# Mutating a minibinder against prostaglandin E synthase 2

The target is prostaglandin E synthase 2 from asterids, and the sequence used may represent just one domain.

Target sequence: MAMYFVSTKLKKKHNITDERAALYEAAETWVDALKGREFLGGAKPNLADLAVYGVLRPIRYLKSGRDMVERTRIGDWYADADA

Starting minibinder, 81 residues: MSKEELKEALEIILKIAPRLMPVVFNLLEEEIGEDSAYEKIEKNGYITEVYLSPERGTVVIYPEENGGIIVAVEEDLEDDD

Computed backbone of the complex, before any changes:
Amino acid sequence: MAMYFVSTKLKKKHNITDERAALYEAAETWVDALKGREFLGGAKPNLADLAVYGVLRPIRYLKSGRDMVERTRIGDWYADADA
Amino acid sequence: MSKEELKEALEIILKIAPRLMPVVFNLLEEEIGEDSAYEKIEKNGYITEVYLSPERGTVVIYPEENGGIIVAVEEDLEDDD
């Protein structure tokens, strides 16, 4: 089993508006990394696709998740990863 | 999967997931009052489990064959001034 550890410093929490902006910015950054591919792994999802989708899956039915799909370019990838 | 593709995938996971995990956790807490979340995705010969918790998030990926790849994202607990 291979293990990877990442250390990050968490800033003090912000109001929900700041979290929405951060969500949309991260979603757009992810789509930029796709470079027009259906998945980062090409025709099929790779490890990064699955990890990022897994992190985003919990908000799929929340207002913030629905707004993310409406307000960013992530919707096509997000729908394809869900399938 | 090539070693080059694995390195690229891990680099992107480590760049994006730590930004997303605290954001998603905060949105879950605000909208539905949850203090943790768990997701399991079975696709393309992998099983990916994502754990979100008050302390940190963890992503665990099991390759189709043997062994597992664990990507842990945790808060830095060292003292800083």

All structures and outcomes here were computed, with effects judged from the predicted interface and none measured.

The starting binder laid its first helix and a four-stranded sheet against the target. From the helix, binder Ile13 packed on target Leu47, Ala48 and Ala51, while binder Leu27 reached target Leu23 and Ser64. The first three strands covered the target helix running from Leu47 to Arg57, and the fourth formed backbone hydrogen bonds with target Tyr4 and Val6.

Each design was made from the best one so far, called the baseline, and compared with it. Mutations are always in the binder, and target residues are labelled as such.

## Lys43 to Met and Gly68 to Glu

This pair gave a predicted gain and became the baseline. In the first strand, Lys43 had packed on target Leu50 and Ala81 and hydrogen-bonded to the target backbone. Methionine gave up those bonds but added packing on target Pro45 and Tyr53, plausibly suiting this largely nonpolar patch. Glu68, in a loop, made no steady contact, though its share of the gain was not tested separately.

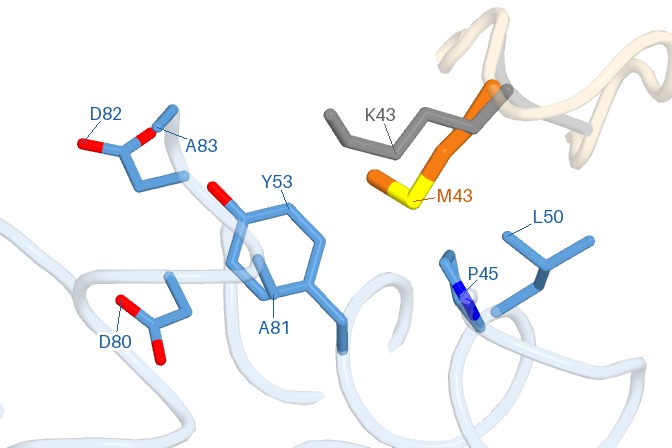
Lys43 to Met near target Pro45, Leu50, Tyr53 and Ala81, with the old side chain gray, the new one orange and target residues blue. Here and below, any dashes link polar atoms that lie close in one sampled model; a bond that most other predictions lack is treated as absent in the text.

## Met1 to Ile, Asn44 to Met and Tyr46 to Val

Predicted binding was far weaker. The pose shifted, and all three positions lost their partners. Ile1 no longer touched target Asn46, and the loop residue Met44 lay on target Pro58, without asparagine's hydrogen bond to the backbone of target Pro45. In the second strand, Val46 lacked tyrosine's packing on target Leu47 and Leu50, perhaps for want of reach.

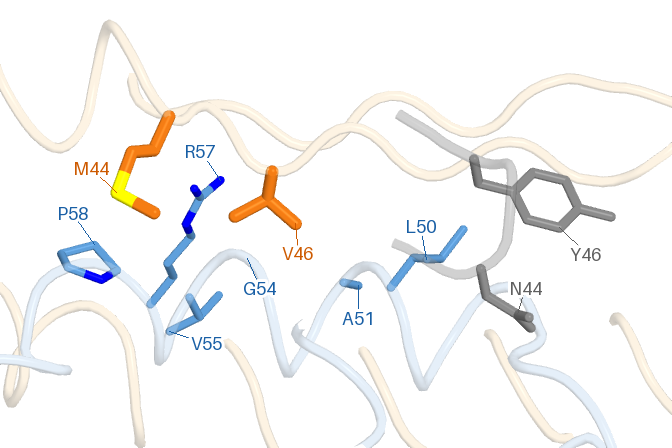
Asn44 to Met and Tyr46 to Val near target Leu50 and Pro58, with the old binder laid onto the new pose.

## Pro54 to Ala and Ile70 to Val

The prediction was essentially unchanged, so the baseline stayed. Loop position 54 had no steady contact in either form. In the fourth strand, the smaller but still hydrophobic Val70 kept the packing on target Leu47, touched target Met1 and made a backbone hydrogen bond with target Tyr4.

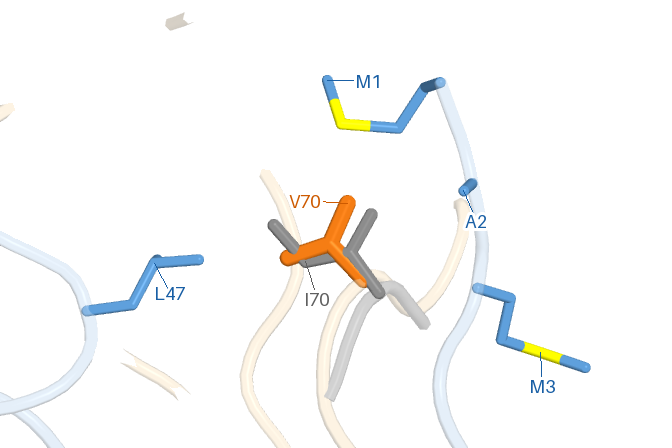
Ile70 to Val near target Met1 and Leu47, with the old binder laid onto the new pose.

## Ile70 to Lys, Leu77 to Phe and Glu78 to Lys

A large predicted loss followed, and the binder could not be placed reliably. Only Ile70 had been in steady contact, against target Leu47, since the other two lay in the tail. Valine had been tolerated there, so a charge on this hydrophobic spot is a likely cause.

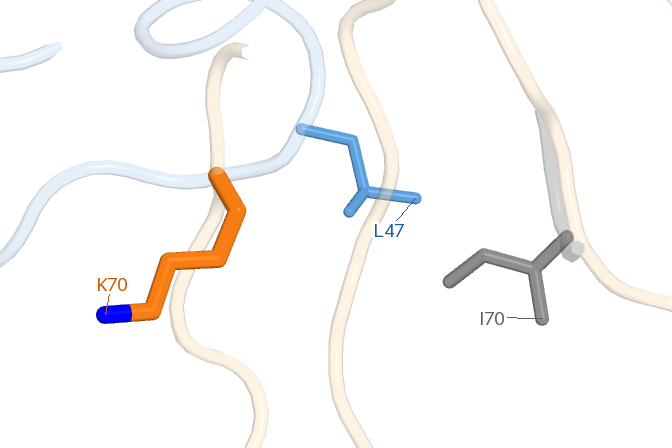
Ile70 to Lys beside target Leu47, with the variant laid onto the earlier pose.

## Ile13 to Met, Ala17 to His and Val50 to Leu

These mutations made predicted binding much weaker and left the pose uncertain. In the helix, Ile13 had packed on target Leu47, Ala48 and Ala51, and Ala17 had grazed target Val55. Val50, in the second strand, had rested on target Gly54 and Val55. Longer side chains may have crowded this closely fitted surface.

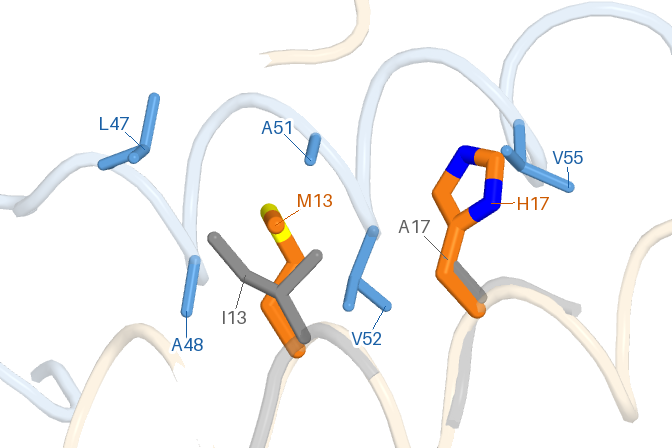
Ile13 to Met and Ala17 to His near target Leu47, Ala51 and Val55.

## Ala37 to Val and Asn44 to Gln

Neither a gain nor a loss was predicted, and the pair was set aside. Val37, in the first strand, packed on target Pro58 as alanine had. Gln44 still touched target Pro45 but lost the hydrogen bond to its backbone and the contact with target Lys44, suggesting that both were dispensable.

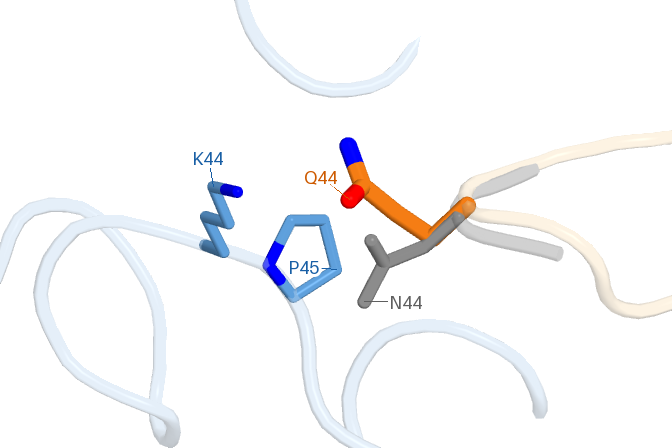
Asn44 to Gln near target Lys44 and Pro45, with the old binder laid onto the new pose.

## Val50 to Lys and Val71 to Trp

The predicted loss was large, with no dependable model of the complex. Lysine brought a charge to where Val50 had met target Gly54 and Val55, while tryptophan added bulk to the fourth strand where Val71 had met target Leu47. Either could have disrupted the fit.

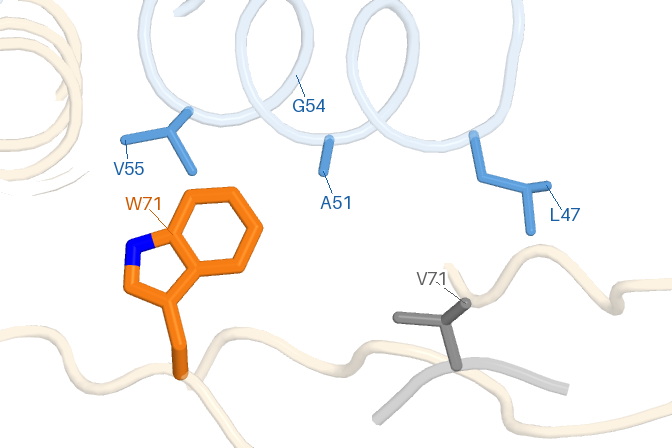
Val71 to Trp near target Leu47 and Ala51, with the variant laid onto the earlier pose.

## Ile13 to Trp and Ile32 to Val

Binding was predicted to be weaker. Trp13 kept target Ala51 but exchanged target Leu47 and Ala48 for Val52 and Val55, and nearby binder Ile16 lost target Val52. Val32, at the helix's end, still packed on target Leu62. The large ring, apparently ill-suited to isoleucine's niche, is the likelier cause.

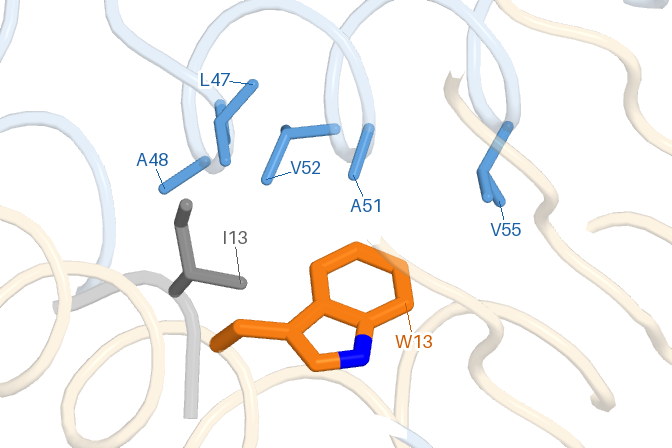
Ile13 to Trp among target Leu47, Ala48, Ala51, Val52 and Val55.

## Ile41 to Val, Met43 to Leu and Asn66 to Ser

This design showed a large predicted loss. Val41, in the first strand, retained target Tyr53 and Arg57, and loop position 66 stayed out of contact. Leu43 lost target Tyr53, the pose shifted, and binder Glu39 lost its salt bridge to target Arg57. Branched leucine may fit less well than flexible methionine.

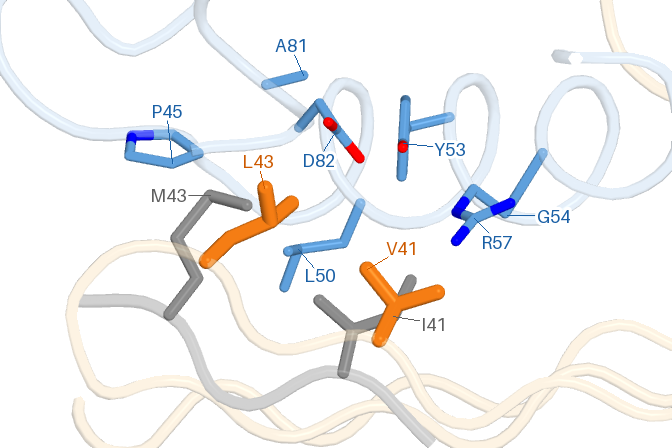
Met43 to Leu and Ile41 to Val near target Leu50, Tyr53 and Arg57.

## Leu6 to Phe, Met21 to Gln and Leu27 to Val

With these three helix mutations, predicted binding became far weaker. Phe6 gained packing on target Tyr4 and Leu47, while the polar Gln21 remained against hydrophobic target Val55. Leu27 had packed on target Glu19, Leu23, Ile59 and Ser64, but the shorter valine made only glancing contacts, probably leaving this site underfilled.

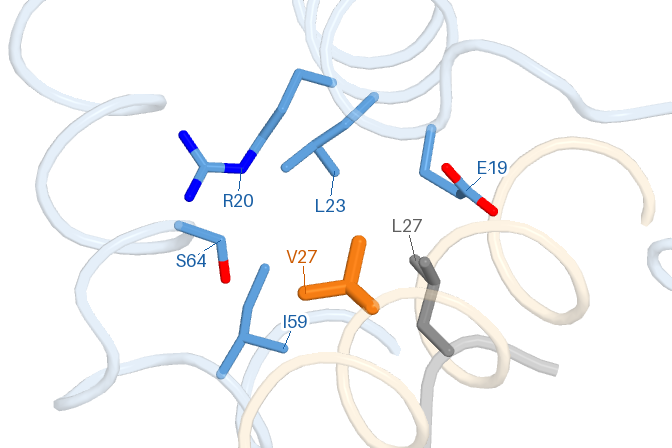
Leu27 to Val near target Glu19, Leu23, Ile59 and Ser64.

## Met21 to Val and Glu39 to Leu

The outcome was a predicted loss. Val21 still touched target Val55. In the first strand, Leu39 preserved the packing on target Arg57 and Pro58 but could not form glutamate's salt bridge to the arginine. That missing charge pair may explain the loss, although shortening Met21 could also have mattered.

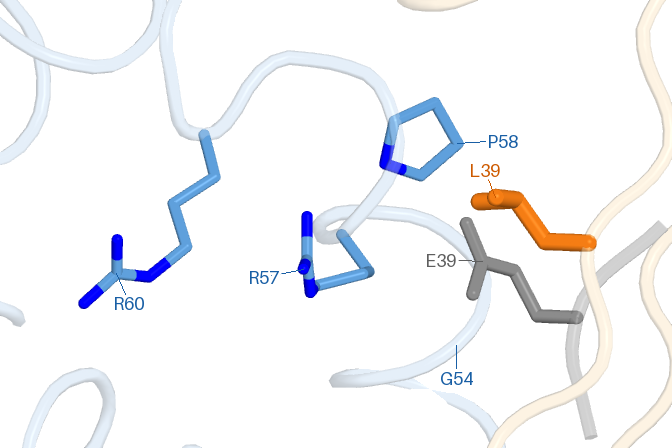
Glu39 to Leu near target Arg57, Pro58 and Arg60.

## Ile16 to Phe and Phe25 to Ile

Predicted binding weakened sharply, and no convincing pose emerged. Of these helix residues, Phe25 had made no steady contact, whereas Ile16 had packed on target Thr29 and Val52. An aromatic ring may have been too large for that space.

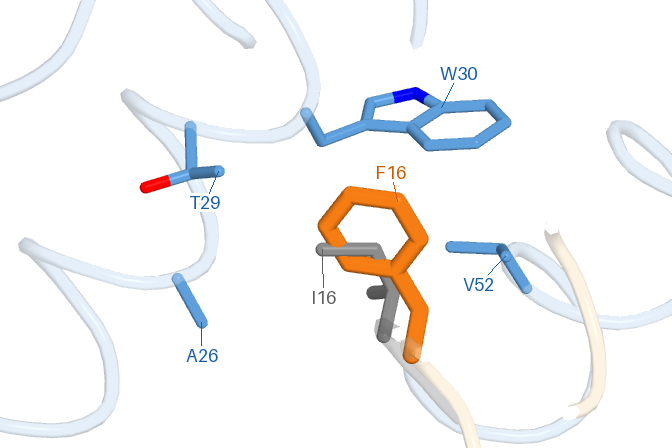
Ile16 to Phe near target Thr29, Trp30 and Val52.

## Phe25 to Leu and Glu31 to Gly

This design was predicted to bind about as well as the baseline, which was retained. Leu25 stayed out of contact. Late in the helix, Gly31 lost glutamate's hydrogen bonds to target Lys63 and Ser64 and only brushed target Leu62. Those bonds apparently added little, perhaps because water can satisfy the same groups.

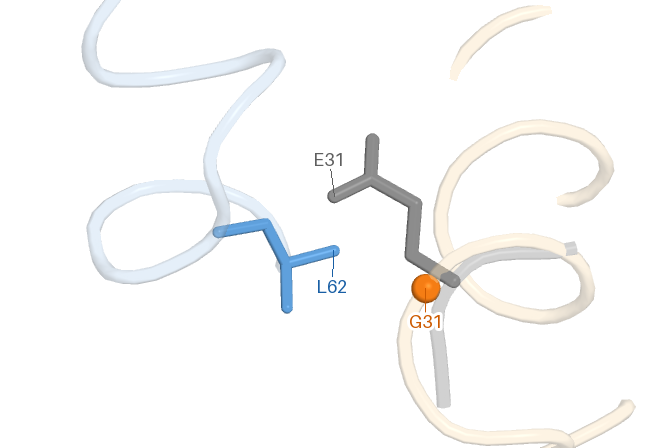
Glu31 to Gly beside target Leu62, with the old binder laid onto the new pose.

## Val23 to Ile and Phe25 to Trp

The predicted effect was neutral, and neither mutation was kept. On the helix, Ile23 held on to target Leu23 and traded target Glu19 for Ala22, so there seemed to be room for another carbon. Trp25 found no steady partner despite its size.

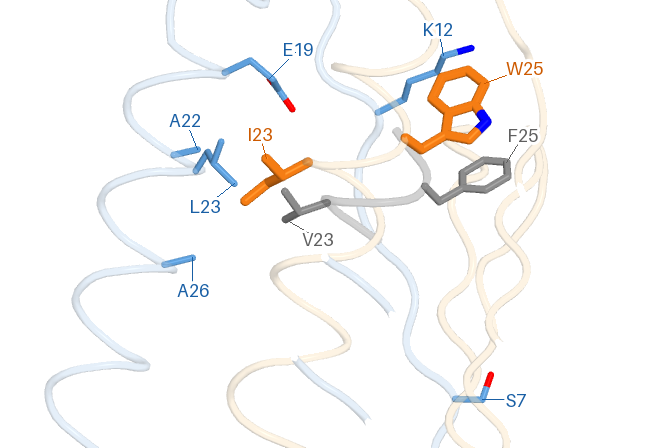
Val23 to Ile and Phe25 to Trp, shown with target Glu19, Ala22 and Leu23.

## Ile61 to Tyr and Leu77 to Tyr

Here the model predicted weaker binding. From the third strand, Ile61 had packed on target Leu47, Leu50 and Ala51, and tyrosine kept none of these contacts. Tail position 77 remained unengaged, which points toward a poor fit of the bulkier, more polar side chain at 61.

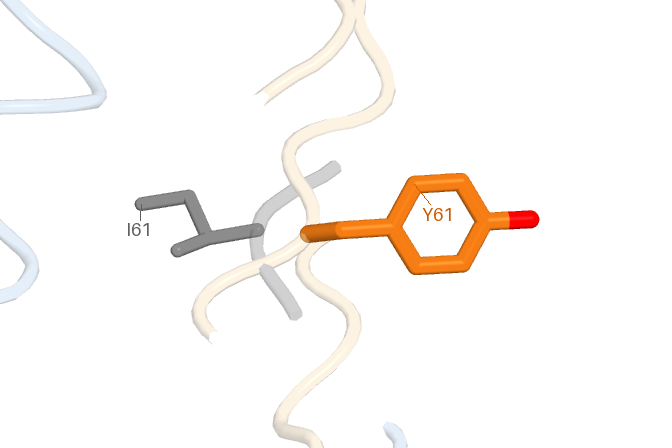
Ile61 to Tyr, with the old binder laid onto the new pose and no target residue close enough to draw.

## Asn26 to Arg and Glu78 to Ser

Predicted binding held level, leaving the baseline in place. The helix residue Arg26 packed on target Glu19 but lost asparagine's hydrogen bond and formed no salt bridge, despite the opposite charges. Ser78 made no steady contact from the tail.

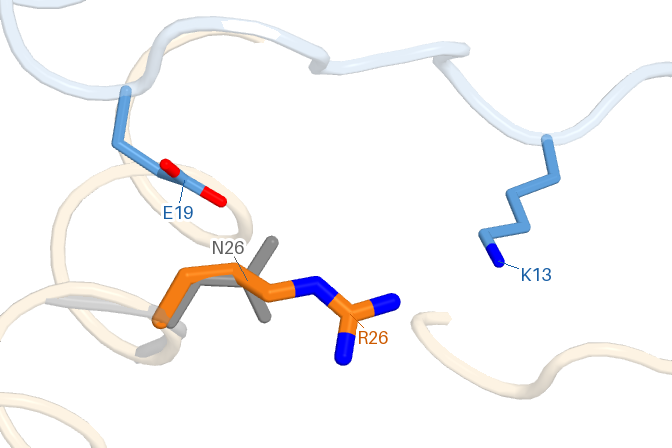
Asn26 to Arg near target Lys13 and Glu19, with the old binder laid onto the new pose.

## Pro22 to Arg, Ile41 to Val and Ala72 to Arg

Predicted binding was stronger, and all three were carried forward. Arg22 just reached target Glu19, Val41 kept target Tyr53 but lost Arg57, and Arg72, in the fourth strand, had no steady contact. These contacts do not explain the gain, though replacing proline may have steadied the helix. Val41 had also appeared in an earlier predicted loss, so that result may have come from its companion mutations.

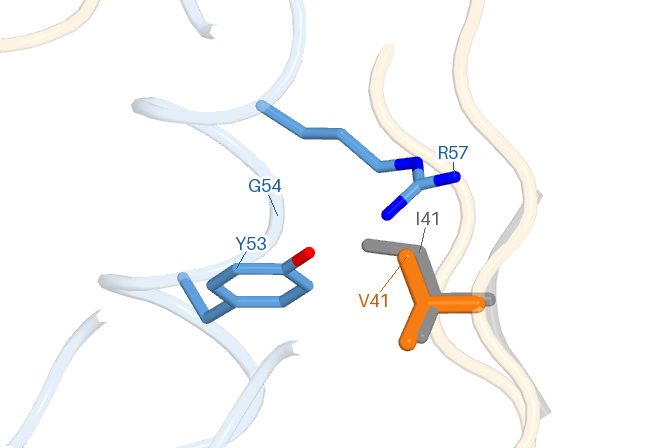
Ile41 to Val near target Tyr53, Gly54 and Arg57.

## Arg19 to Leu and Glu39 to Lys

The pair brought a large predicted loss, with the binder's placement unresolved. Arg19 had only skimmed target Ala26 and Thr29 from the helix. Lys39 put a positive charge where glutamate had paired with target Arg57. Repulsion would fit with the milder loss in the design carrying neutral Leu39, although neither mutation was tested alone.

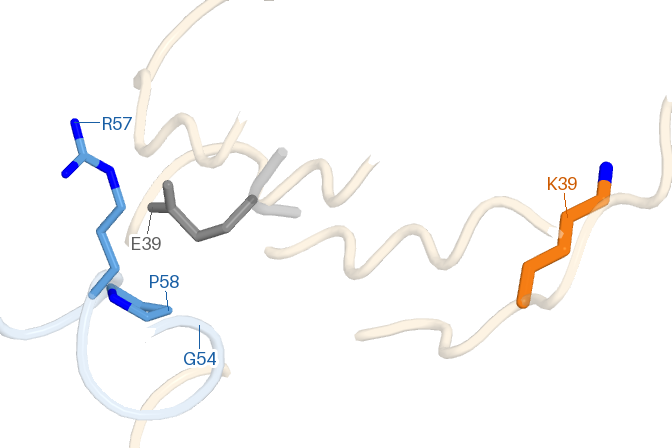
Glu39 to Lys near target Arg57 and Pro58, with the variant laid onto the earlier pose.

## Phe25 to Lys and Thr48 to Ala

These mutations produced a predicted gain and joined the baseline. Lys25 made no steady contact, and Ala48, in the second strand, packed on target Leu50 as threonine had. Binder Val41 gained target Leu50 and binder Met43 gained target Asp49 and Tyr53, while binder Tyr46 and Ile61 lost target Leu50. Alanine may have let the sheet settle differently, but the credit cannot be assigned to either mutation.

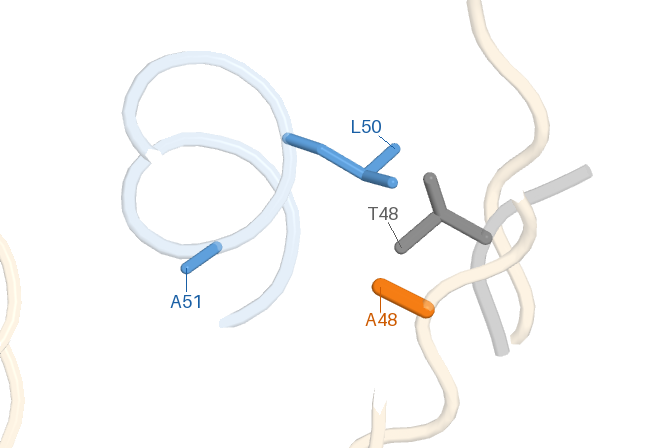
Thr48 to Ala near target Leu50 and Ala51.

## The resulting design

The best design carried Arg22, Lys25, Val41, Met43, Ala48, Glu68 and Arg72, and its predicted binding was far stronger than at the start.

Final sequence: MSKEELKEALEIILKIAPRLMRVVKNLLEEEIGEDSAYEKVEMNGYIAEVYLSPERGTVVIYPEENGEIIVRVEEDLEDDD

In its confidently modelled interface, binder Arg22 hydrogen-bonded to the backbone of target Leu10. The fourth strand paired with target Tyr4, Val6 and Thr8, and binder Glu39 formed salt bridges with target Arg57 and Arg60.

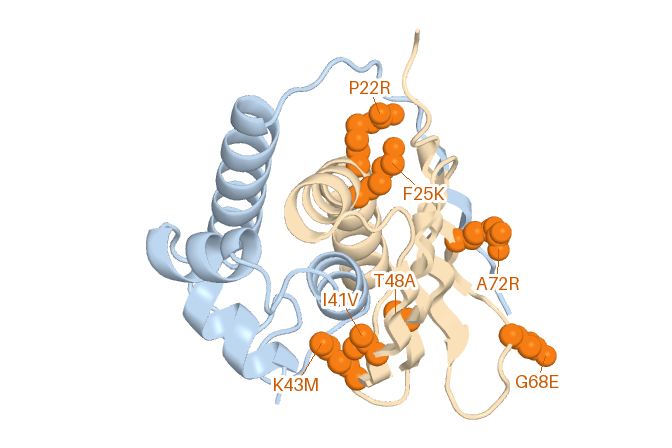
The final complex, with the target pale blue, the binder pale orange and side chains that differ from the start as orange spheres.

## What this target wants from a binder

The predictions favor closely fitted aliphatic side chains over target Leu47 to Val55 and its surroundings: isoleucine at binder positions 13, 16 and 61, valine at 50 and 71, and isoleucine or valine at 70. They also favor methionine at 43 by target Leu50 and Tyr53, leucine at 27 by target Leu23 and Ile59, and glutamate at 39 facing target Arg57. The best design combined these with a small residue at 48 and backbone pairing along the target's strand.

Binder position 25 accepted varied side chains, and the hydrogen bonds from 26, 31 and 44 appeared optional. The predictions argue against extra bulk or charge in the hydrophobic center, shortening Leu27 or Tyr46, and removing or reversing the charge at 39. Because mutations came in groups, each of these preferences remains an inference.